A surface of short strands and loops, where greasy side chains lie among small and polar ones, poses a chemical problem: a binder must cover the nonpolar parts without burying polar groups that then lack a partner. Here the surface belongs to an S-protein homolog from Amygdaloideae, and the binder is a nanobody.

Target sequence: MSPPIRNVVMALLVVLLITSTEADVQIPRTKRVRITNSLASLVDMKVHCKSGAHDLGEQIVRPTESYEFRFKTNFLGTTLFFCSFQWGNEFHYFDVYKNGRDDCSKCFWTIVENGPCLYGVQGVCHQWNKN

Starting nanobody: QVQLQESGGGLVQAGSSLRLACAATGSFFSILIMGWYRQAPGKQRGMVAIIFSDGYTFYADSVKGRFTISRDNAKNTVYLQMNSLKPEDTATYYCHALVSYSASSGGEKYAYWGQGTQVTVSS

In silico complex, binder last:
């Protein structure tokens, strides 16, 4: 029975235990996006959100009501949810979650005709994306 | 029915301040959103500032840091303090209110507009 082989096995087990305990994988973070219809014109808003992997389908958001969805961020840091917004003759696009721009865990938007506004310390309003 | 009465517009020089007020009168359960929109000739009406019943506020990017919206719930009045006025702020300013007539969150909502008050900022 060779003590060097036993010591190598024990050292390998310790290294594996150390590496497994120190190997913090990038855990996908759960995010919430909420979209509230605050249109001053008091009309229904059609919202259609997609990512590279998911199509969430069309949603009708009535005045003052909200549509919410959840997702986990990817390990590549490239998660993007982009949406279309339609009411009357208006048709607009906006990225409601964009990795790098957004660091919220609760990404709550209120929609006015001029653009989406993000809840936060000081509410931030964005212009619509260009078509 | 709700009526909105605006006041405080006028002609001022660039760099000056003005304070707009809008009082809501009539019968309603609550005012969910109040705020100010503006329209210059040849432009679409655009949001300037809005305030929710819980006090949360949003501003157009062009006025952030210069304008402050506030709300007196006892008087059903919204104020817009406009500081460091620029010629680009020249417009008709309209008060807007989104009103509920029911305690139910699914109840009917109605939108109301004031007549507008002129703000003119000369260079």
């Amino acid at each position: 029975m060779s003590p060097p082989i036993r010591n190598v096995v024990m050292a390998l087990l310790v290294v594996l235990l150390i590496t497994s305990t120190e190997a913090d994988v990038q855990i996908p973070r759960t995010k919430r996006v909420r979209i509230t219809n605050s249109l001053a014109s008091l009309v229904d808003m059609k919202v259609h959100c997609k990512s590279g992997a998911h199509d969430l389908g069309e949603q009708i958001v009535r005045p003052t009501e909200s549509y919410e969805f959840r997702f986990k961020t990817n390990f590549l840091g490239t998660t993007l949810f982009f949406c279309s917004f339609q009411w009357g003759n208006e048709f607009h696009y906006f990225d409601v979650y964009k990795n790098g721009r957004d660091d919220c865990s609760k990404c709550f938007w209120t929609i006015v005709e001029n653009g989406p506004c993000l809840y936060g310390v000081q509410g931030v309003c964005h212009q619509w994306n260009k078509n | 029915q709700v009526q909105l009465q605006e006041s405080g517009g006028g002609l001022v020089q660039a760099g000056s301040s003005l304070r707009l007020a809008c009082a809501a009168t009539g019968s309603f359960f609550s005012i969910l959103i109040m705020g100010w929109y503006r329209q210059a000739p040849g432009k679409q009406r655009g949001m300037v500032a809005i305030i929710f019943s819980d006090g949360y506020t949003f501003y157009a990017d062009s006025v952030k840091g210069r304008f402050t919206i506030s709300r007196d719930n006892a008087k059903n009045t919204v104020y817009l303090q406009m500081n460091s006025l620029k010629p680009e702020d020249t417009a008709t300013y309209y008060c807007h209110a989104l009103v509920s007539y029911s305690a139910s969150s699914g109840g009917e909502k109605y939108a109301y507009w004031g007549q507008g008050t002129q703000v003119t900022v000369s260079s």

Numbering runs sequentially along each chain and follows no antibody scheme. All structures and outcomes are computed, and none has been confirmed by experiment.

At the start, the nanobody's CDR2 lies against the target's T110 and its stretch from C117 to C125, while CDR3 and nearby framework residues meet the target's A40 and L42. Each trial makes replacements in the parent sequence, the best design so far, and is compared with it.

## Trial 1: Y56N

With Y56N, predicted affinity is far lower. In the parent, this CDR2 tyrosine rests against the target's Y119 and G120 and hydrogen bonds to the G120 backbone. The variant cannot be placed reliably on the target. Asparagine can still form hydrogen bonds, but it probably lacks the reach and broad face needed to cover this loop.

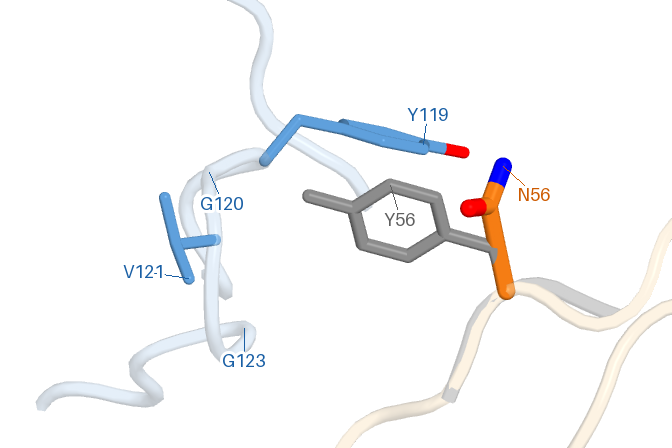
Y56N laid onto the parent's pose near target Y119 and G120, with the old side chain gray, the new one orange and target residues blue. Only one of the repeated predictions is pictured each time, with dashes for its possible hydrogen bonds; some don't hold up in repeat predictions, and the text doesn't count them.

## Trial 2: F29S/L32Y/L98I

F29S/L32Y/L98I gives a better predicted binder and becomes the parent sequence. In CDR1, position 29 has no lasting target contact before or after, while Y32 settles against the target's T64, which leucine only grazed. In CDR3, I98 keeps leucine's nonpolar contact with the target's L42. The larger ring at 32 may help, but the three replacements cannot be credited separately.

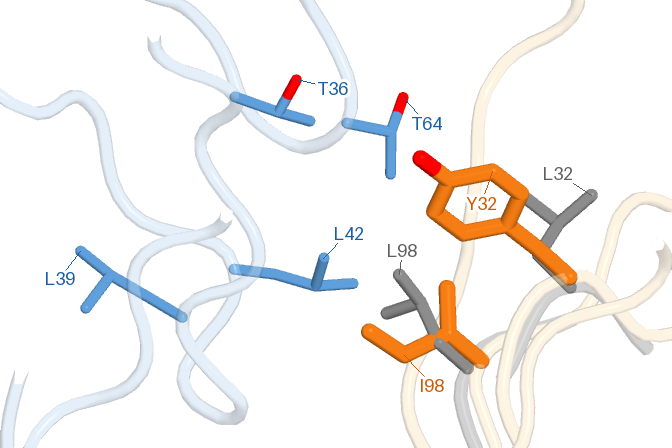
L32Y and L98I with target L39, L42 and T64.

## Trial 3: S30R

The predicted effect of S30R is positive, and it is carried forward. Neither serine nor arginine at this CDR1 position touches the target consistently. Elsewhere, the binder's T57 and Y59 gain backbone hydrogen bonds with the target's G123, and its I33 regains contact with the target's S38, although Y32 leaves the target's T64. The benefit appears indirect, and the contacts do not show how arginine produces it.

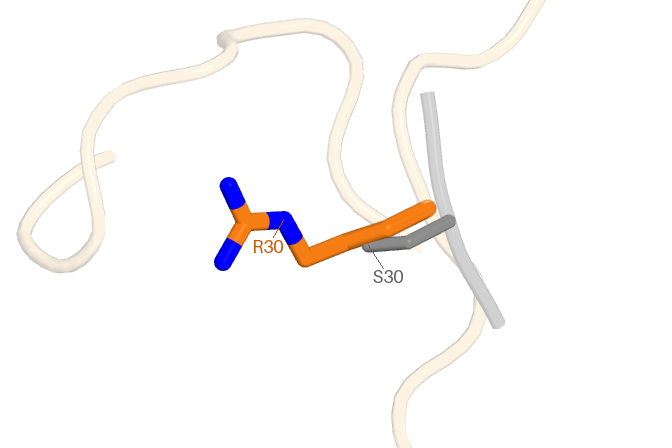
S30R, with no target residue near enough to be drawn.

## Trial 4: H96A

H96A is predicted to be very harmful. The parent's histidine, at the base of CDR3, lies against the target's A40 and hydrogen bonds to its backbone. With alanine, no dependable binding arrangement emerges. A methyl group facing another methyl group probably leaves a gap, and it cannot supply the hydrogen bond.

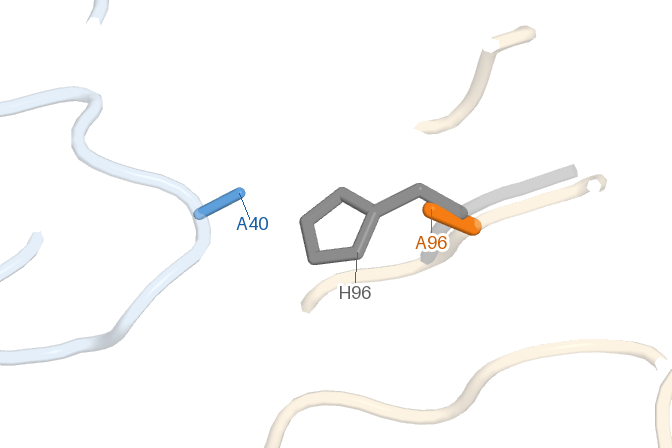
H96A beside target A40.

## Trial 5: Y56I/F58D/Y59M

Y56I/F58D/Y59M makes a far poorer predicted binder, with an uncertain position on the target. Three CDR2 rings disappear together. Y56 covered the target's Y119; F58 lay across its T110, C117, L118, Y119 and G123; and Y59 touched its Q122 while bonding backbone to backbone with G123 and C125. Aspartate's charge seems ill suited to the largely nonpolar patch under position 58, though this trial isolates no single cause.

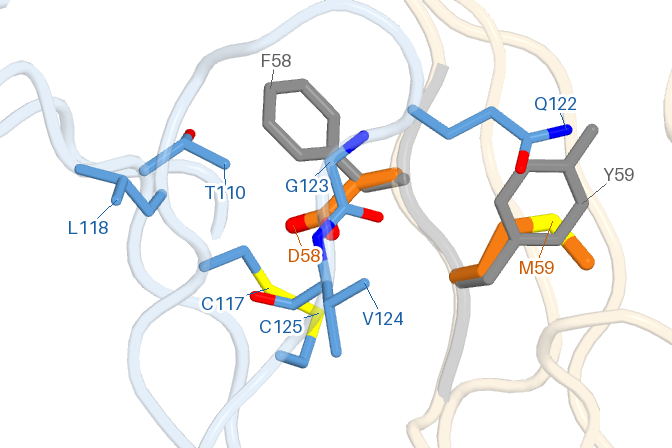
F58D and Y59M laid onto the parent's pose, with target T110, C117, L118, Q122, G123 and C125.

## Trial 6: I33H

Predicted affinity is lower with I33H. Isoleucine in CDR1 sits snugly against the target's S38, whereas histidine only brushes it. The binder's Y32 returns to the target's T64, but its Y59 loses the backbone bonds to G123 and C125, and its M47 leaves C125. A flat, polar ring may fit here less well than a branched aliphatic chain, loosening the interface farther away.

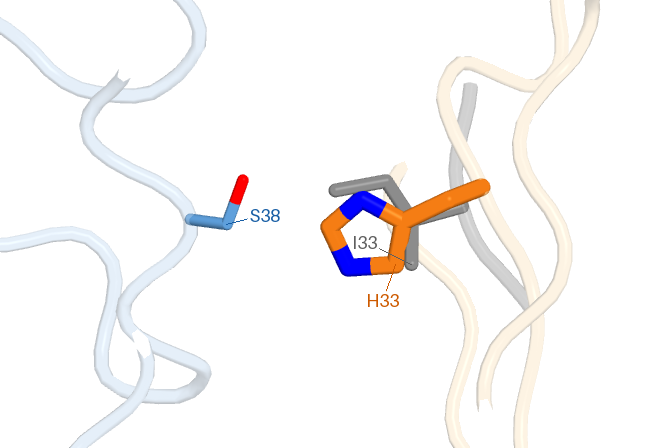
I33H beside target S38.

## Trial 7: A111P

A111P has a strongly negative predicted effect. Proline at this CDR3 position still touches the target's L42, as alanine did. The binder's K109 loses L42, while its K64 gains the target's Q122. These modest changes hardly explain so large a drop. Proline restricts the backbone and removes an amide hydrogen, so it may disturb the shape of CDR3.

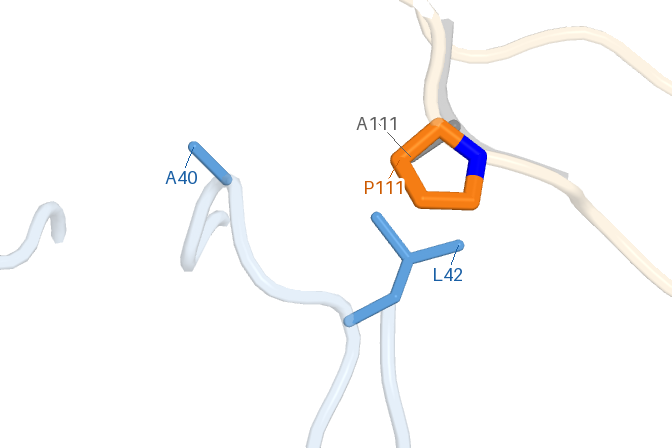
A111P with target A40 and L42.

## Trial 8: I98Y

I98Y yields a much poorer predicted binder. Isoleucine pairs with the target's L42, one aliphatic side chain against another, but the tyrosine variant has no convincing docked position. Since both leucine and isoleucine make this contact, the space probably suits a compact side chain better than a long, rigid ring with a hydroxyl.

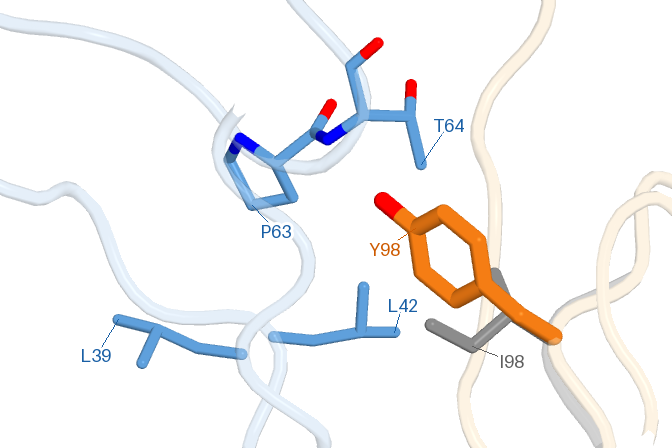
I98Y laid onto the parent's pose, with target L39, L42, P63 and T64.

## Trial 9: F58M

Under F58M, predicted affinity falls steeply. The parent's ring spans the target's T110 and the segment around C117 and G123, and with methionine the placement of the nanobody becomes unreliable. Methionine is also hydrophobic, which suggests that this patch needs a broad, rigid shape as well as a greasy surface.

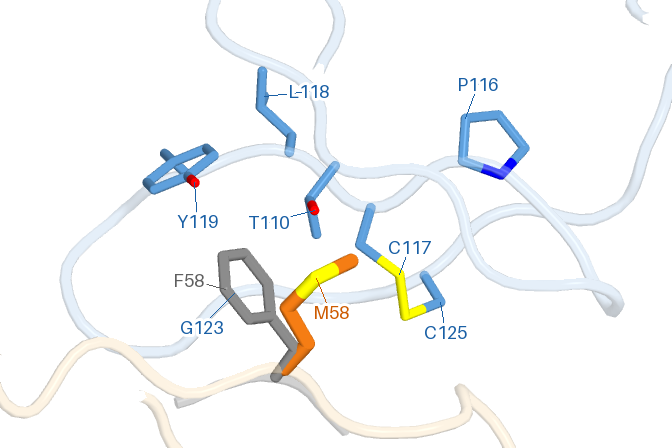
F58M laid onto the parent's pose, with target T110, C117, L118, Y119 and G123.

## Trial 10: F58L

The predicted effect of F58L is sharply negative. Leucine gives up phenylalanine's contacts and merely skims the target's V112 as the nanobody shifts. The binder's M47 loses the target's V112 and C125, and its T57 loses the backbone bond to G123. The flat ring apparently holds neighboring contacts in register in a way that a shorter, branched chain cannot.

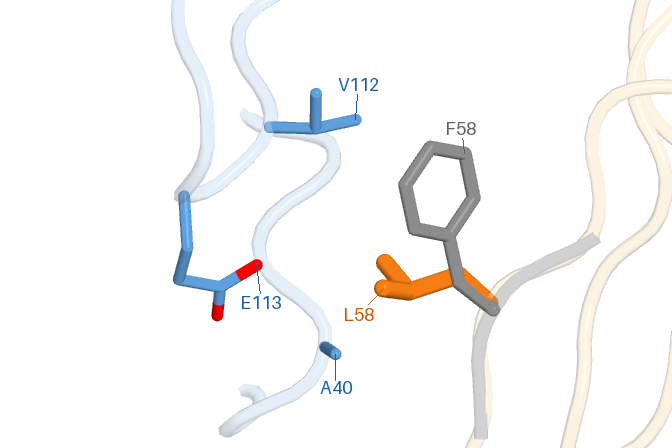
F58L, with the old binder laid onto the new pose, near target A40, V112 and E113.

## Trial 11: F52Y

F52Y is predicted to do substantial harm. Phenylalanine in CDR2 rests on the target's T110, while tyrosine, in a shifted complex, only just reaches its S38. The binder's T57 and F58 part from the target's G123, and its M47 from C125. The sole addition is a hydroxyl, so there may be too little room, or no polar partner, at the tip of the ring.

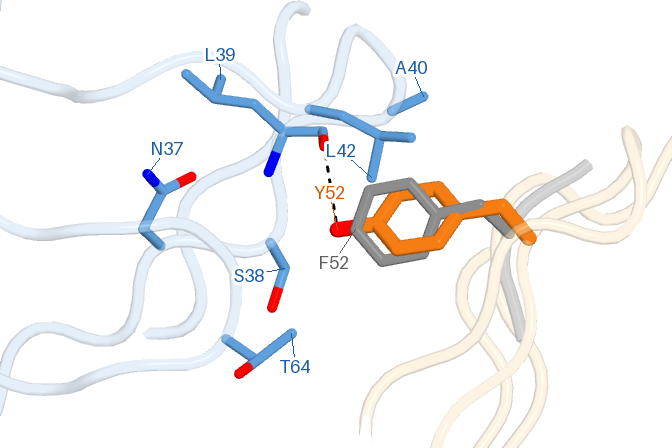
F52Y, with the old binder laid onto the new pose, near target S38, L39 and A40.

## Trial 12: F52L/Y56I/I98F

Together, F52L/Y56I/I98F lower predicted affinity greatly. The original side chains met the target's T110, Y119 and L42, respectively, and the variant finds no trustworthy orientation. Losing the ring at 56 echoes trial 1, and adding one at 98 echoes trial 8, but the damage cannot be assigned to any one replacement.

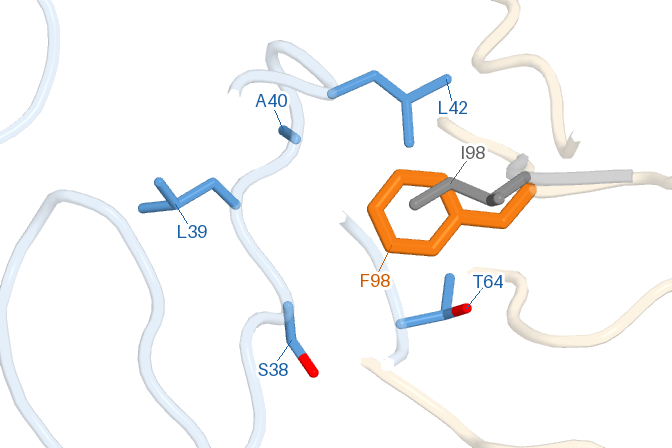
I98F laid onto the parent's pose, with target L39, A40, L42 and T64.

## Trial 13: F58H

The F58H variant is a far poorer predicted binder. Phenylalanine's broad contact with the target's T110, C117, L118, Y119 and G123 gives way to an ill-defined complex. Histidine is flat and aromatic, but smaller and more polar. Together with methionine and leucine, it suggests that this position needs size, flatness and hydrophobicity at once.

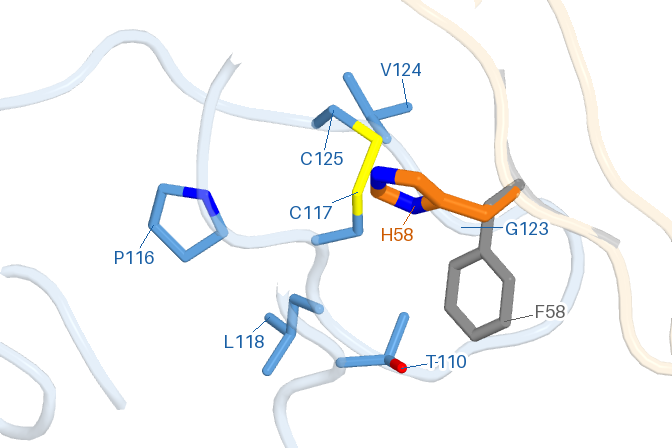
F58H laid onto the parent's pose, with target T110, C117, L118 and G123.

## Trial 14: Y110G

Y110G is predicted to be roughly neutral, and the parent sequence stays as it is. At this CDR3 position, tyrosine and glycine both make only glancing contact with the target's L42, though the neighboring K109 loses its own contact with L42. The large ring seems to contribute little to the interface.

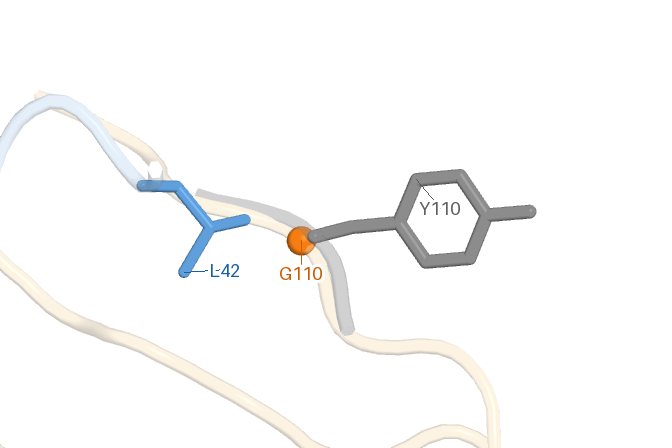
Binder replacement Y110G near target L42.

## Trial 15: F52L

On its own, F52L raises predicted affinity and is kept. Phenylalanine's close contact with the target's T110 gives way to light touches on S38, T110 and Y119, and the binder's Y32 again meets the target's T64. Lighter contacts do not obviously explain a gain, but a smaller side chain may relieve crowding, which would also fit the result with tyrosine. The loss in trial 12 therefore probably involves Y56I, I98F or both.

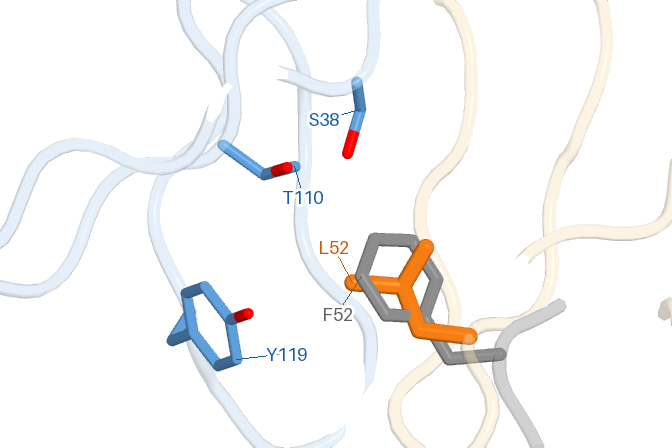
F52L with target S38, T110 and Y119.

## What this target wants from a binder

The best design carries F29S/S30R/L32Y/F52L/L98I. It is a far better predicted binder than the starting nanobody, and its interface is modelled with confidence.

Final sequence: QVQLQESGGGLVQAGSSLRLACAATGSFSRIYIMGWYRQAPGKQRGMVAIILSDGYTFYADSVKGRFTISRDNAKNTVYLQMNSLKPEDTATYYCHAIVSYSASSGGEKYAYWGQGTQVTVSS

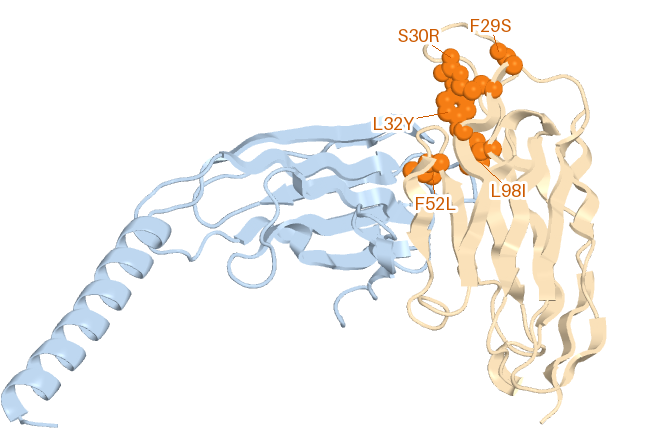
The final complex, with the target pale blue, the binder pale orange and side chains that differ from the start shown as orange spheres.

The predictions favor two main contact regions. In CDR2, they favor phenylalanine at 58, spanning the target's T110, C117, L118, Y119 and G123, and tyrosine at 56 against its Y119. The backbones of binder T57 and Y59 bond to the target's G123, and Y59 also to C125, while framework M47 covers its V112 and C125. At 52, compact leucine is preferred to either ring tried.

Around the target's loop from S38 to L42, the predictions favor a branched aliphatic residue at binder position 33, histidine at 96 against A40, and a compact aliphatic residue at 98 with alanine at 111 against L42. R30 appears to help indirectly, and binder position 110 tolerates losing its side chain.

They disfavor smaller, flexible or polar substitutes at 58, asparagine at 56, histidine at 33, alanine at 96, tyrosine at 52 or 98, and proline at 111.